The binder covers a patch on sirohydrochlorin cobaltochelatase from Betaproteobacteria where one face of a helix lies beside a strand and the loop that follows it. The patch mixes hydrophobic side chains with charged ones, most of them acidic. The binder is a nanobody, and residues are numbered sequentially along each chain, not by an antibody scheme. All structures and binding outcomes here are computed predictions, not measurements.

Target sequence: MTGLILFAHGARDPRWAQPFRRLQMMLSEQQPQHQVALAYLELMSPRLPDAVAAMVAQGITHIDIAPMFLGVGAHMRDDFPAIMAELNIQYPHVELAVLPVLGESEELLQRIADWVMQGVKG

Starting nanobody: EVQLVESGGGVVQPGGSLRLSCAASGFPVSEDLMAWYRQAAGIERELIASISRSGRTIYVDSVKGRFTISRDNSENTMYLQMNSLRAEDTGLYYCARIQFFGGNKIYWGQGTLVTVSS

Here is the predicted structure of the unmutated complex.
């Protein structure tokens, strides 16, 4: 069984996470053999280390982390690598893979552009 | 044209010290997470120490208190000070630049051999 963590920033208002909960549900339906979880950088639970610990406790040894950001600011560039180094030391036999951020996908950017232009006139 | 060049490896007796250097070129050594990995014979490379952009350091338990990772931004160089060396510290030591964004890439040096034997 493979784990997938959708990693998002978090916010004080829990309604902020509604699009990510919808994405979690869509991915779970597409791949029922994957365990799909949400984790947050701050302000919401669980935090990334807690979500990883929960999957490891279930016997998962391969976890993909999908950063749900269009861009990467200083907070992510400073904190995320430190978190990942700590997790790799704590779980040396678990494969932790980081997927590209959303804004690094030219295909996704093209679809966002198309969607925006549909809304401009319509 | 990212390059990482390790130096400082050698043969040392148990209890001895060595200082490894990793000279970086093509990027500032403070730009991304930098790390040292160790590979003993017949074993996969293992992360043993890292230093973040902000200077936060993390160590595996087996080296904590004996090894110190550091960097000198003016020399664009990362170091690993290894004290109280043990036979199990023998192996190839690799410097690494770990880039999580902009392609998710690890850049490796060539490795420097450390042998701890009496």
């Amino acid at each position: 069984m493979t784990g997938l963590i959708l990693f998002a920033h978090g916010a004080r208002d829990p309604r902020w996470a509604q699009p990510f909960r919808r994405l979690q549900m869509m991915l779970s339906e597409q791949q029922p053999q994957h365990q799909v979880a949400l984790a947050y950088l701050e302000l919401m639970s669980p935090r990334l280390p807690d979500a990883v610990a929960a999957m490891v406790a279930q016997g998962i040894t391969h976890i993909d982390i999908a950063p749900m950001f269009l861009g990467v600011g200083a907070h992510m560039r400073d904190d995320f690598p430190a978190i990942m180094a700590e997790l790799n030391i704590q779980y040396p036999h678990v494969e932790l893979a980081v997927l590209p951020v959303l804004g690094e996908s030219e295909e996704l950017l093209q679809r966002i552009a198309d969607w925006v232009m549909q809304g401009v006139k319509g | 044209e990212v390059q990482l060049v390790e130096s400082g490896g050698g043969v040392v007796q148990p209890g001895g010290s060595l200082r490894l250097s990793c000279a970086a070129s093509g990027f500032p050594v403070s730009e991304d997470l930098m790390a040292w990995y160790r590979q003993a014979a017949g074993i996969e490379r293992e992360l043993i120490a890292s230093i973040s952009r902000s200077g936060r350091t993390i160590y595996v338990d087996s080296v904590k208190g004996r090894f110190t990772i550091s960097r000198d931004n003016s020399e664009n160089t990362m170091y690993l000070q290894m004290n109280s060396l043990r036979a199990e510290d023998t192996g190839l030591y690799y410097c690494a630049r770990i880039q999580f964004f902009g392609g998710n890439k690890i850049y490796w040096g060539q490795g420097t051999l450390v042998t701890v034997s009496s």

At the start, the nanobody's CDR1, CDR2 and framework lie along the target helix from Arg77 to Ile89, while CDR3 reaches between the helix and the target's Val98 and Val101. Each variant is made from the best design so far, called the template, and compared with it.

F101D, in CDR3, sends computed binding sharply down. The binder's Phe101 rests against target Val72, Met76, Arg77, Phe80 and Val101, whereas the aspartate variant has no reliable pose. A small, charged side chain is probably a poor substitute for a ring in this largely hydrophobic pocket.

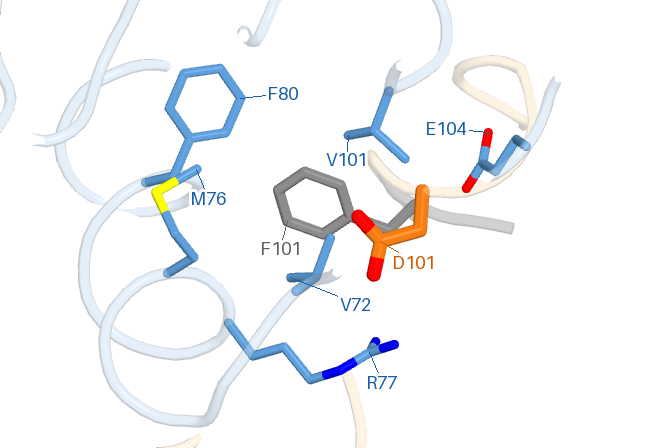
F101D laid onto the template's pose near target Val72, Met76 and Phe80, with the old side chain gray, the new one orange and target residues blue. Dashes in these pictures mark polar contacts in a single prediction; the text follows the consensus of the predictions, so the two can differ.

With R53S, in CDR2, computed binding stays about level. The binder's Arg53 lies against target Arg77, while serine instead hydrogen-bonds to target Asp78. The exchange appears even, and the template keeps arginine.

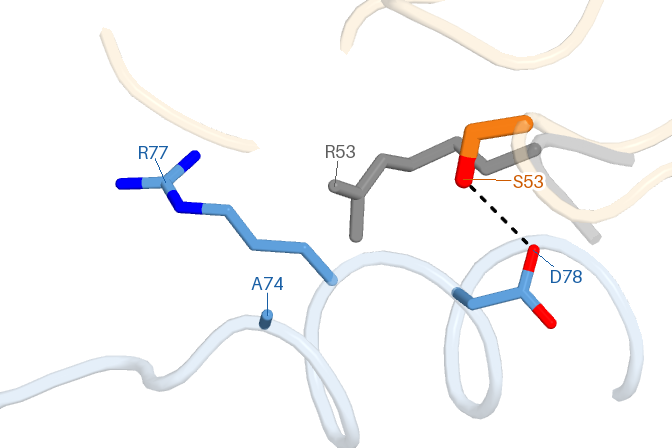
R53S beside target Ala74, Arg77 and Asp78.

R53H brings computed binding down. This variant cannot be placed confidently on the target, so no contacts explain why histidine fares worse than serine.

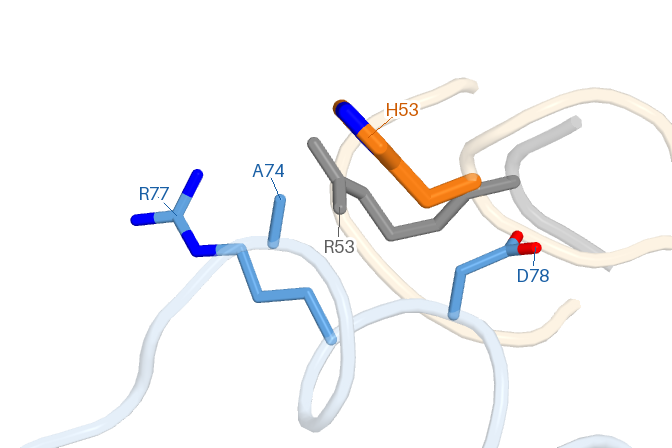
R53H beside target Ala74, Arg77 and Asp78.

When Y59W and F101W are made together, computed binding drops steeply. The binder's Tyr59, in CDR2, only grazes target Ile89, while Phe101 occupies the pocket, and with two tryptophans no dependable pose emerges. The larger ring may overfill the pocket, though either change could be responsible.

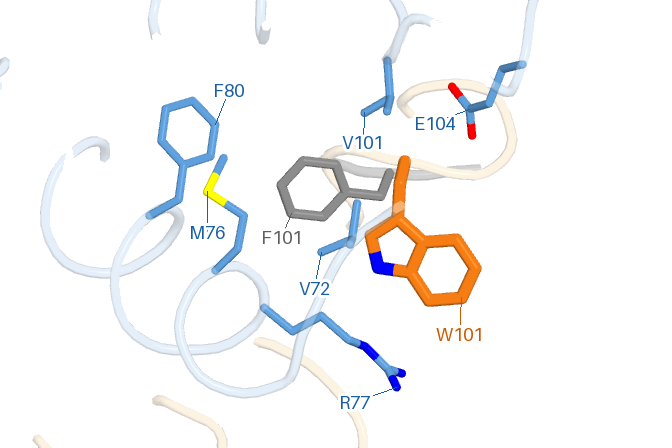
F101W among target Val72, Met76, Arg77, Phe80 and Val101.

Pairing I58Y with G103K takes computed binding far down. In the template, Ile58 of CDR2 sits on target Ala82, Glu86 and Ile89, and Gly103 of CDR3 brushes target Glu104. Both changes add bulk that may not fit, but the variant's placement is uncertain and their effects cannot be separated.

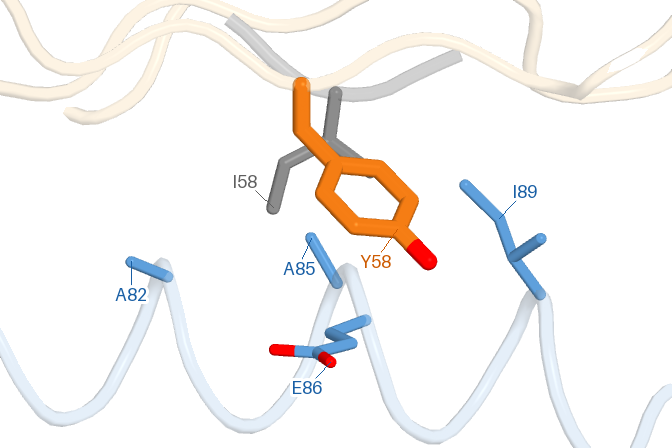
I58Y against target Ala82, Ala85, Glu86 and Ile89.

N104Q, in CDR3, raises computed binding. The binder's Asn104 hydrogen-bonds to the backbone of target Val98. Glutamine keeps that bond and also lies against Ala97 and Val98 in the target strand, so its extra methylene seems to add packing while leaving the amide in reach. This variant becomes the template.

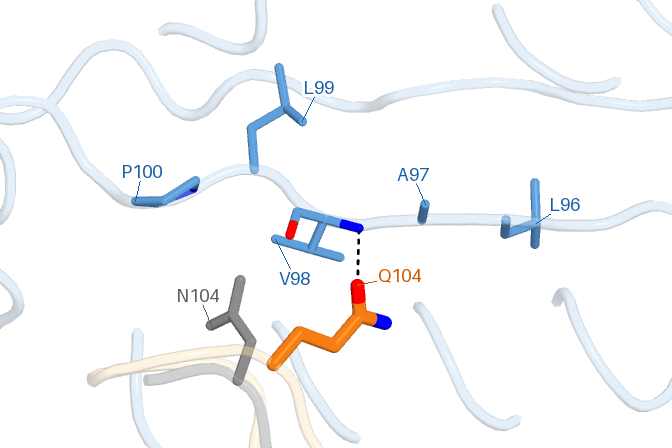
N104Q along target Leu96 to Pro100.

With S54K and G102K together, computed binding goes up. In CDR2, Ser54 hardly reaches target Asp78, whereas Lys54 leans on it and forms a salt bridge. In CDR3, Lys102 trades glycine's backbone hydrogen bond to target Glu104 for packing against that residue. The binder's Phe101 gains contact with target Pro81, and new backbone-to-backbone hydrogen bonds join Phe101 to target Val101 and binder Gln104 to target Val98. Lysines plausibly suit these acidic neighbours, although neither can be credited alone. Both are carried forward.

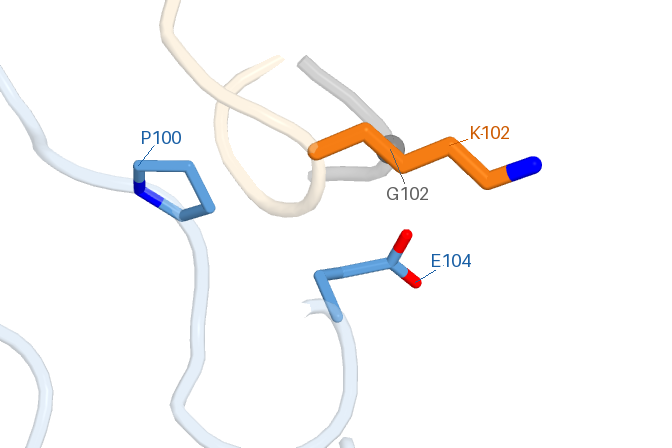
G102K near target Pro100 and Glu104.

R53G leaves computed binding essentially unchanged. In this template Arg53 forms a salt bridge with target Asp78 but also presses against the like-charged target Arg77. Glycine gives up both and makes a backbone hydrogen bond to Asp78, which also gains bonds from binder Ser52 and Lys54. Gains and losses seem to cancel, and Arg53 stays.

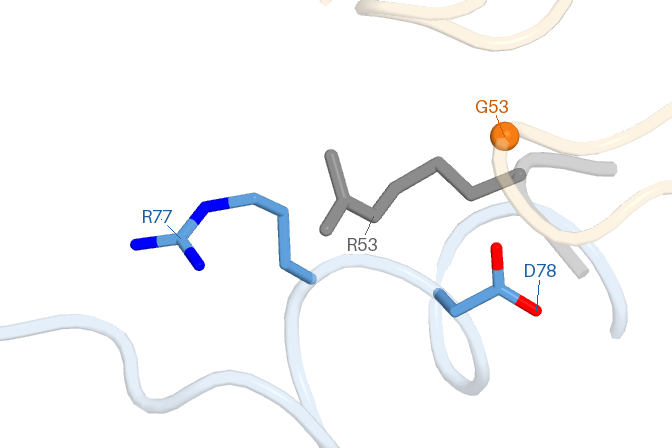
R53G beside target Arg77 and Asp78.

K102H lowers computed binding. Histidine touches target Glu104 as lysine does and even adds a hydrogen bond to it, but the backbone bond between binder Phe101 and target Val101 disappears. A local gain can apparently cost more at the neighbouring residue.

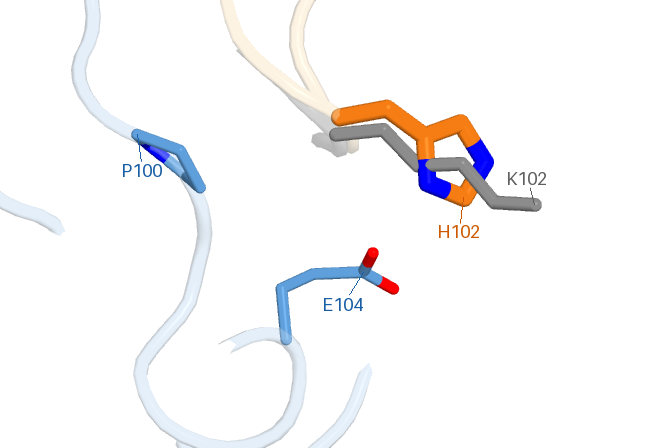
K102H near target Pro100 and Glu104.

After F101Y, computed binding goes down. Tyrosine keeps target Val72 and Val101, including the backbone bond, but loses Met76, Arg77, Phe80 and Pro81 on the target helix. The binder's Ile58 also leaves target Ala82, and its Gln104 loses a hydrogen bond to target Val98. The added hydroxyl probably keeps the ring from seating in the pocket.

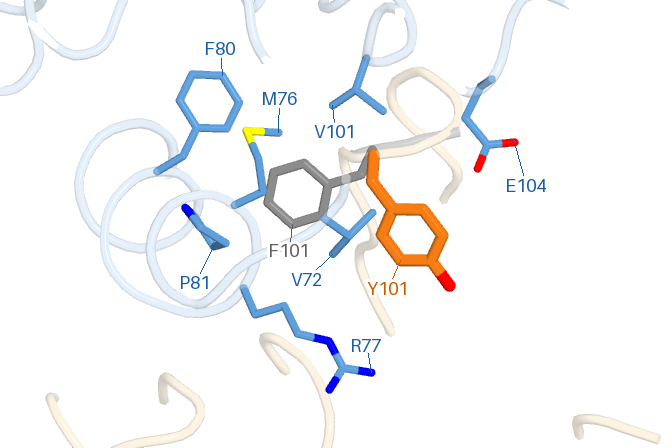
F101Y among target Val72, Met76, Arg77, Phe80, Pro81 and Val101.

Combining F101N with K102H cuts computed binding heavily. Asparagine only skims the pocket that phenylalanine fills, binder His102 again bonds to target Glu104, and binder Gln104 loses a bond to target Val98. Because K102H alone costs less, losing the ring likely accounts for the further fall.

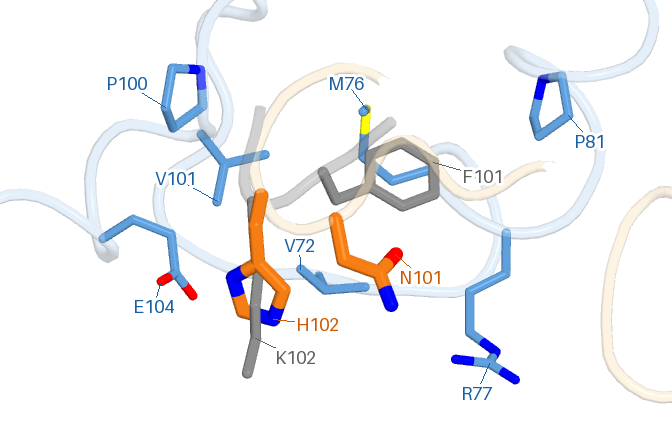
F101N and K102H with target Val72, Arg77, Val101 and Glu104.

K54H moves computed binding down. Histidine still rests on target Asp78, but a hydrogen bond replaces lysine's salt bridge. Histidine is mostly uncharged at neutral pH, which suggests that the positive charge matters here.

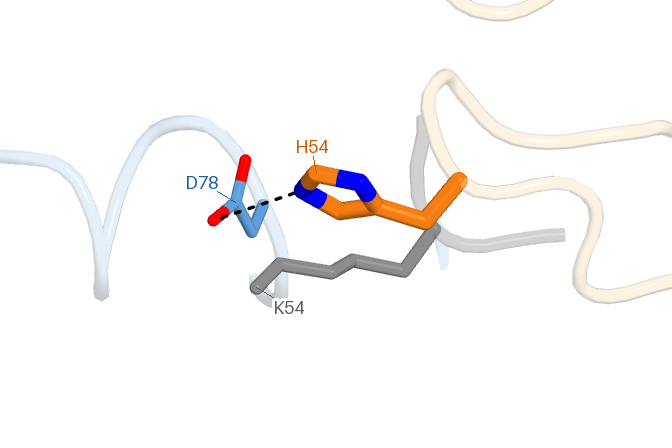
K54H beside target Asp78.

G103I produces a large fall in computed binding. The template's Gly103 makes only glancing contact with target Val98, Leu99 and Pro100, and the isoleucine variant finds no convincing pose. There may be no room for a branched side chain, or the loop may need backbone angles that glycine adopts most easily.

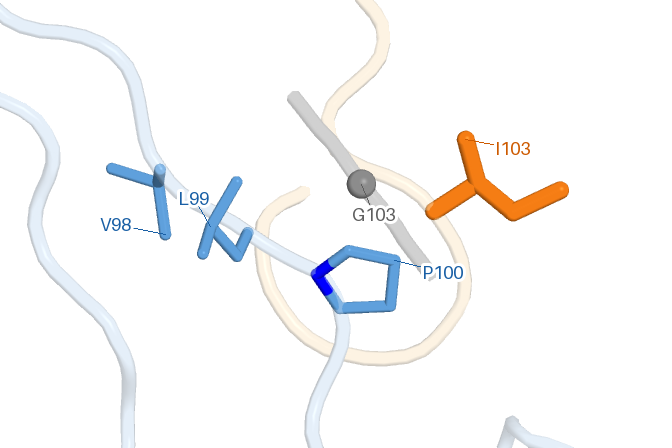
G103I near target Val98, Leu99 and Pro100.

With R53K, computed binding declines. Lysine preserves the charge but loses arginine's contact with target Arg77 and its salt bridge to target Asp78, making only a backbone hydrogen bond to the latter. Glycine makes that bond too without a penalty, perhaps because its neighbours gain bonds that do not appear with lysine.

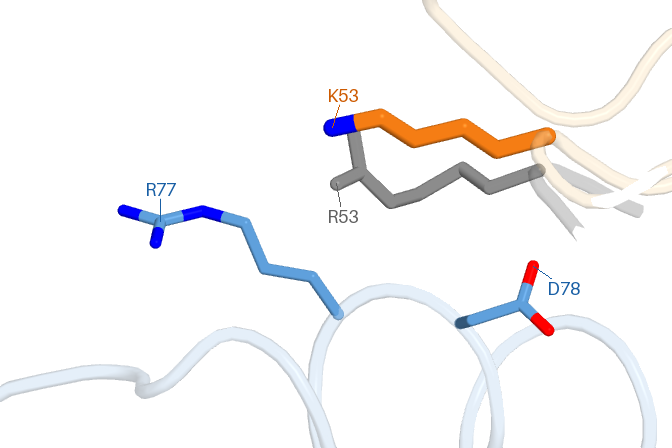
R53K beside target Arg77 and Asp78.

S52T, in CDR2, lifts computed binding. Serine scarcely meets target Asp78, whereas threonine settles against Ala82 on the target helix. The added methyl group likely suits this small nonpolar surface, enough to outweigh the contact that binder Phe101 loses with target Pro81. Thr52 joins the template.

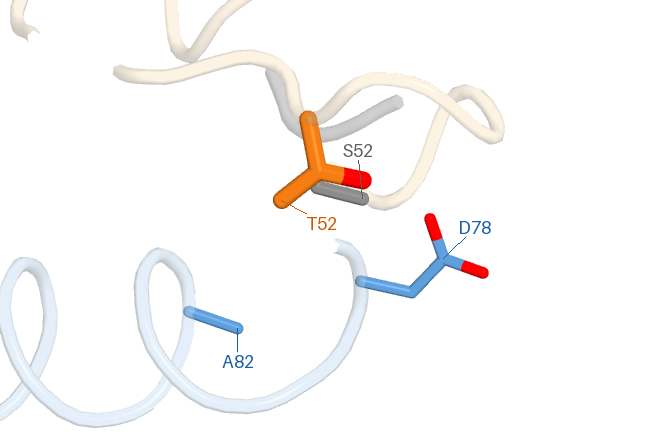
S52T near target Asp78 and Ala82.

T52K together with K102R drives computed binding far down. The template's Thr52 rests on target Ala82 and its Lys102 on target Glu104, but the variant has no trustworthy pose for comparison. A long lysine may crowd the helix, though the arginine could also contribute.

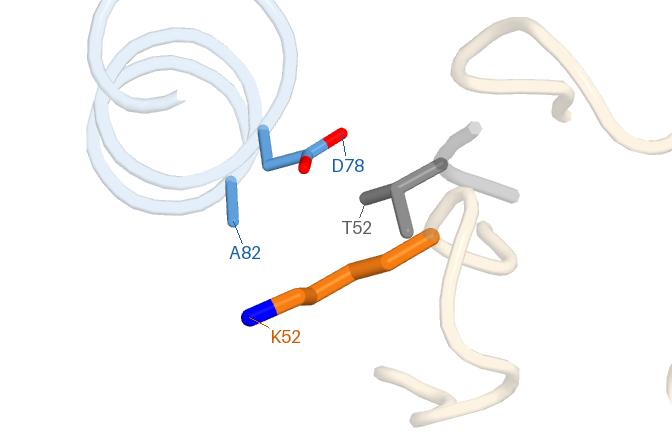
T52K near target Asp78 and Ala82.

For S50F with R56V, both in CDR2, computed binding goes down. Phenylalanine covers target Ala85 and Ile89, where serine only grazes Ala85, but valine gives up arginine's contact with target Ala82 and its salt bridge to target Glu86. Nearby packing shifts too: binder Leu47 trades target Ala85 for Asn88, and binder Ile58 trades target Ala82 for Ile89. The new hydrophobic contact may fail to repay the lost salt bridge, although neither change is tested alone.

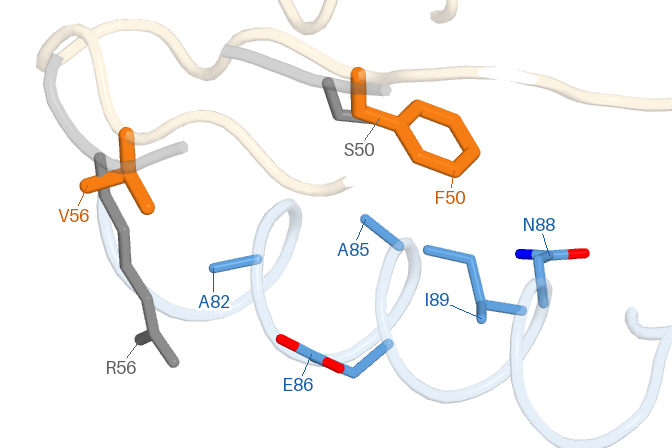
S50F and R56V along target Ala82, Ala85, Glu86, Asn88 and Ile89.

The best design carries S52T, S54K, G102K and N104Q. Its computed binding is far above that of the start, and its interface is predicted with confidence.

Final nanobody: EVQLVESGGGVVQPGGSLRLSCAASGFPVSEDLMAWYRQAAGIERELIASITRKGRTIYVDSVKGRFTISRDNSENTMYLQMNSLRAEDTGLYYCARIQFFKGQKIYWGQGTLVTVSS

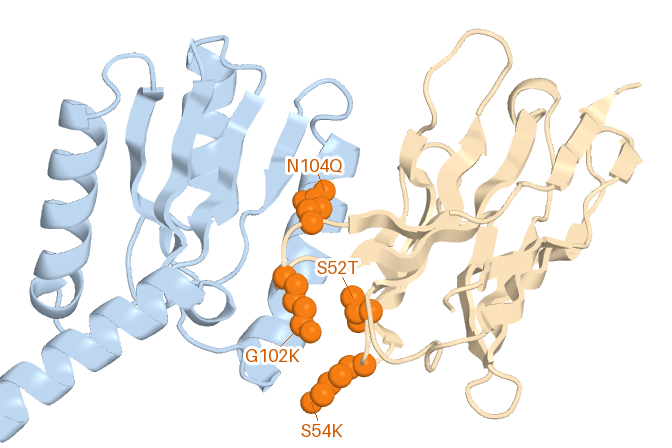
The final complex, with the target pale blue, the binder pale orange and the side chains that differ from the start as orange spheres.

Against this target, the predictions favor a hydrophobic centre supplied by CDR3. The binder's Phe100, never varied, lies on target Phe80, Pro81, Met84 and Val98, and its Phe101 fills the adjoining pocket, where even an added hydroxyl is unfavorable. Glutamine at binder position 104 suits the target strand, and backbone hydrogen bonds to target Val98 and Val101 appear worth preserving. Along the helix, the predictions favor threonine at binder position 52 against target Ala82, with the binder's Leu33, Leu47, Ile58 and Val60 providing further packing.

Around that centre they favor basic residues facing the target's acids: Lys54 at target Asp78, Arg56 at target Glu86 and Lys102 beside target Glu104. Binder position 53 accepts arginine, serine or glycine, but fares worse with histidine or lysine. The changes to avoid are polar replacements for Phe101, histidine in place of either added lysine, and large side chains in place of Gly103.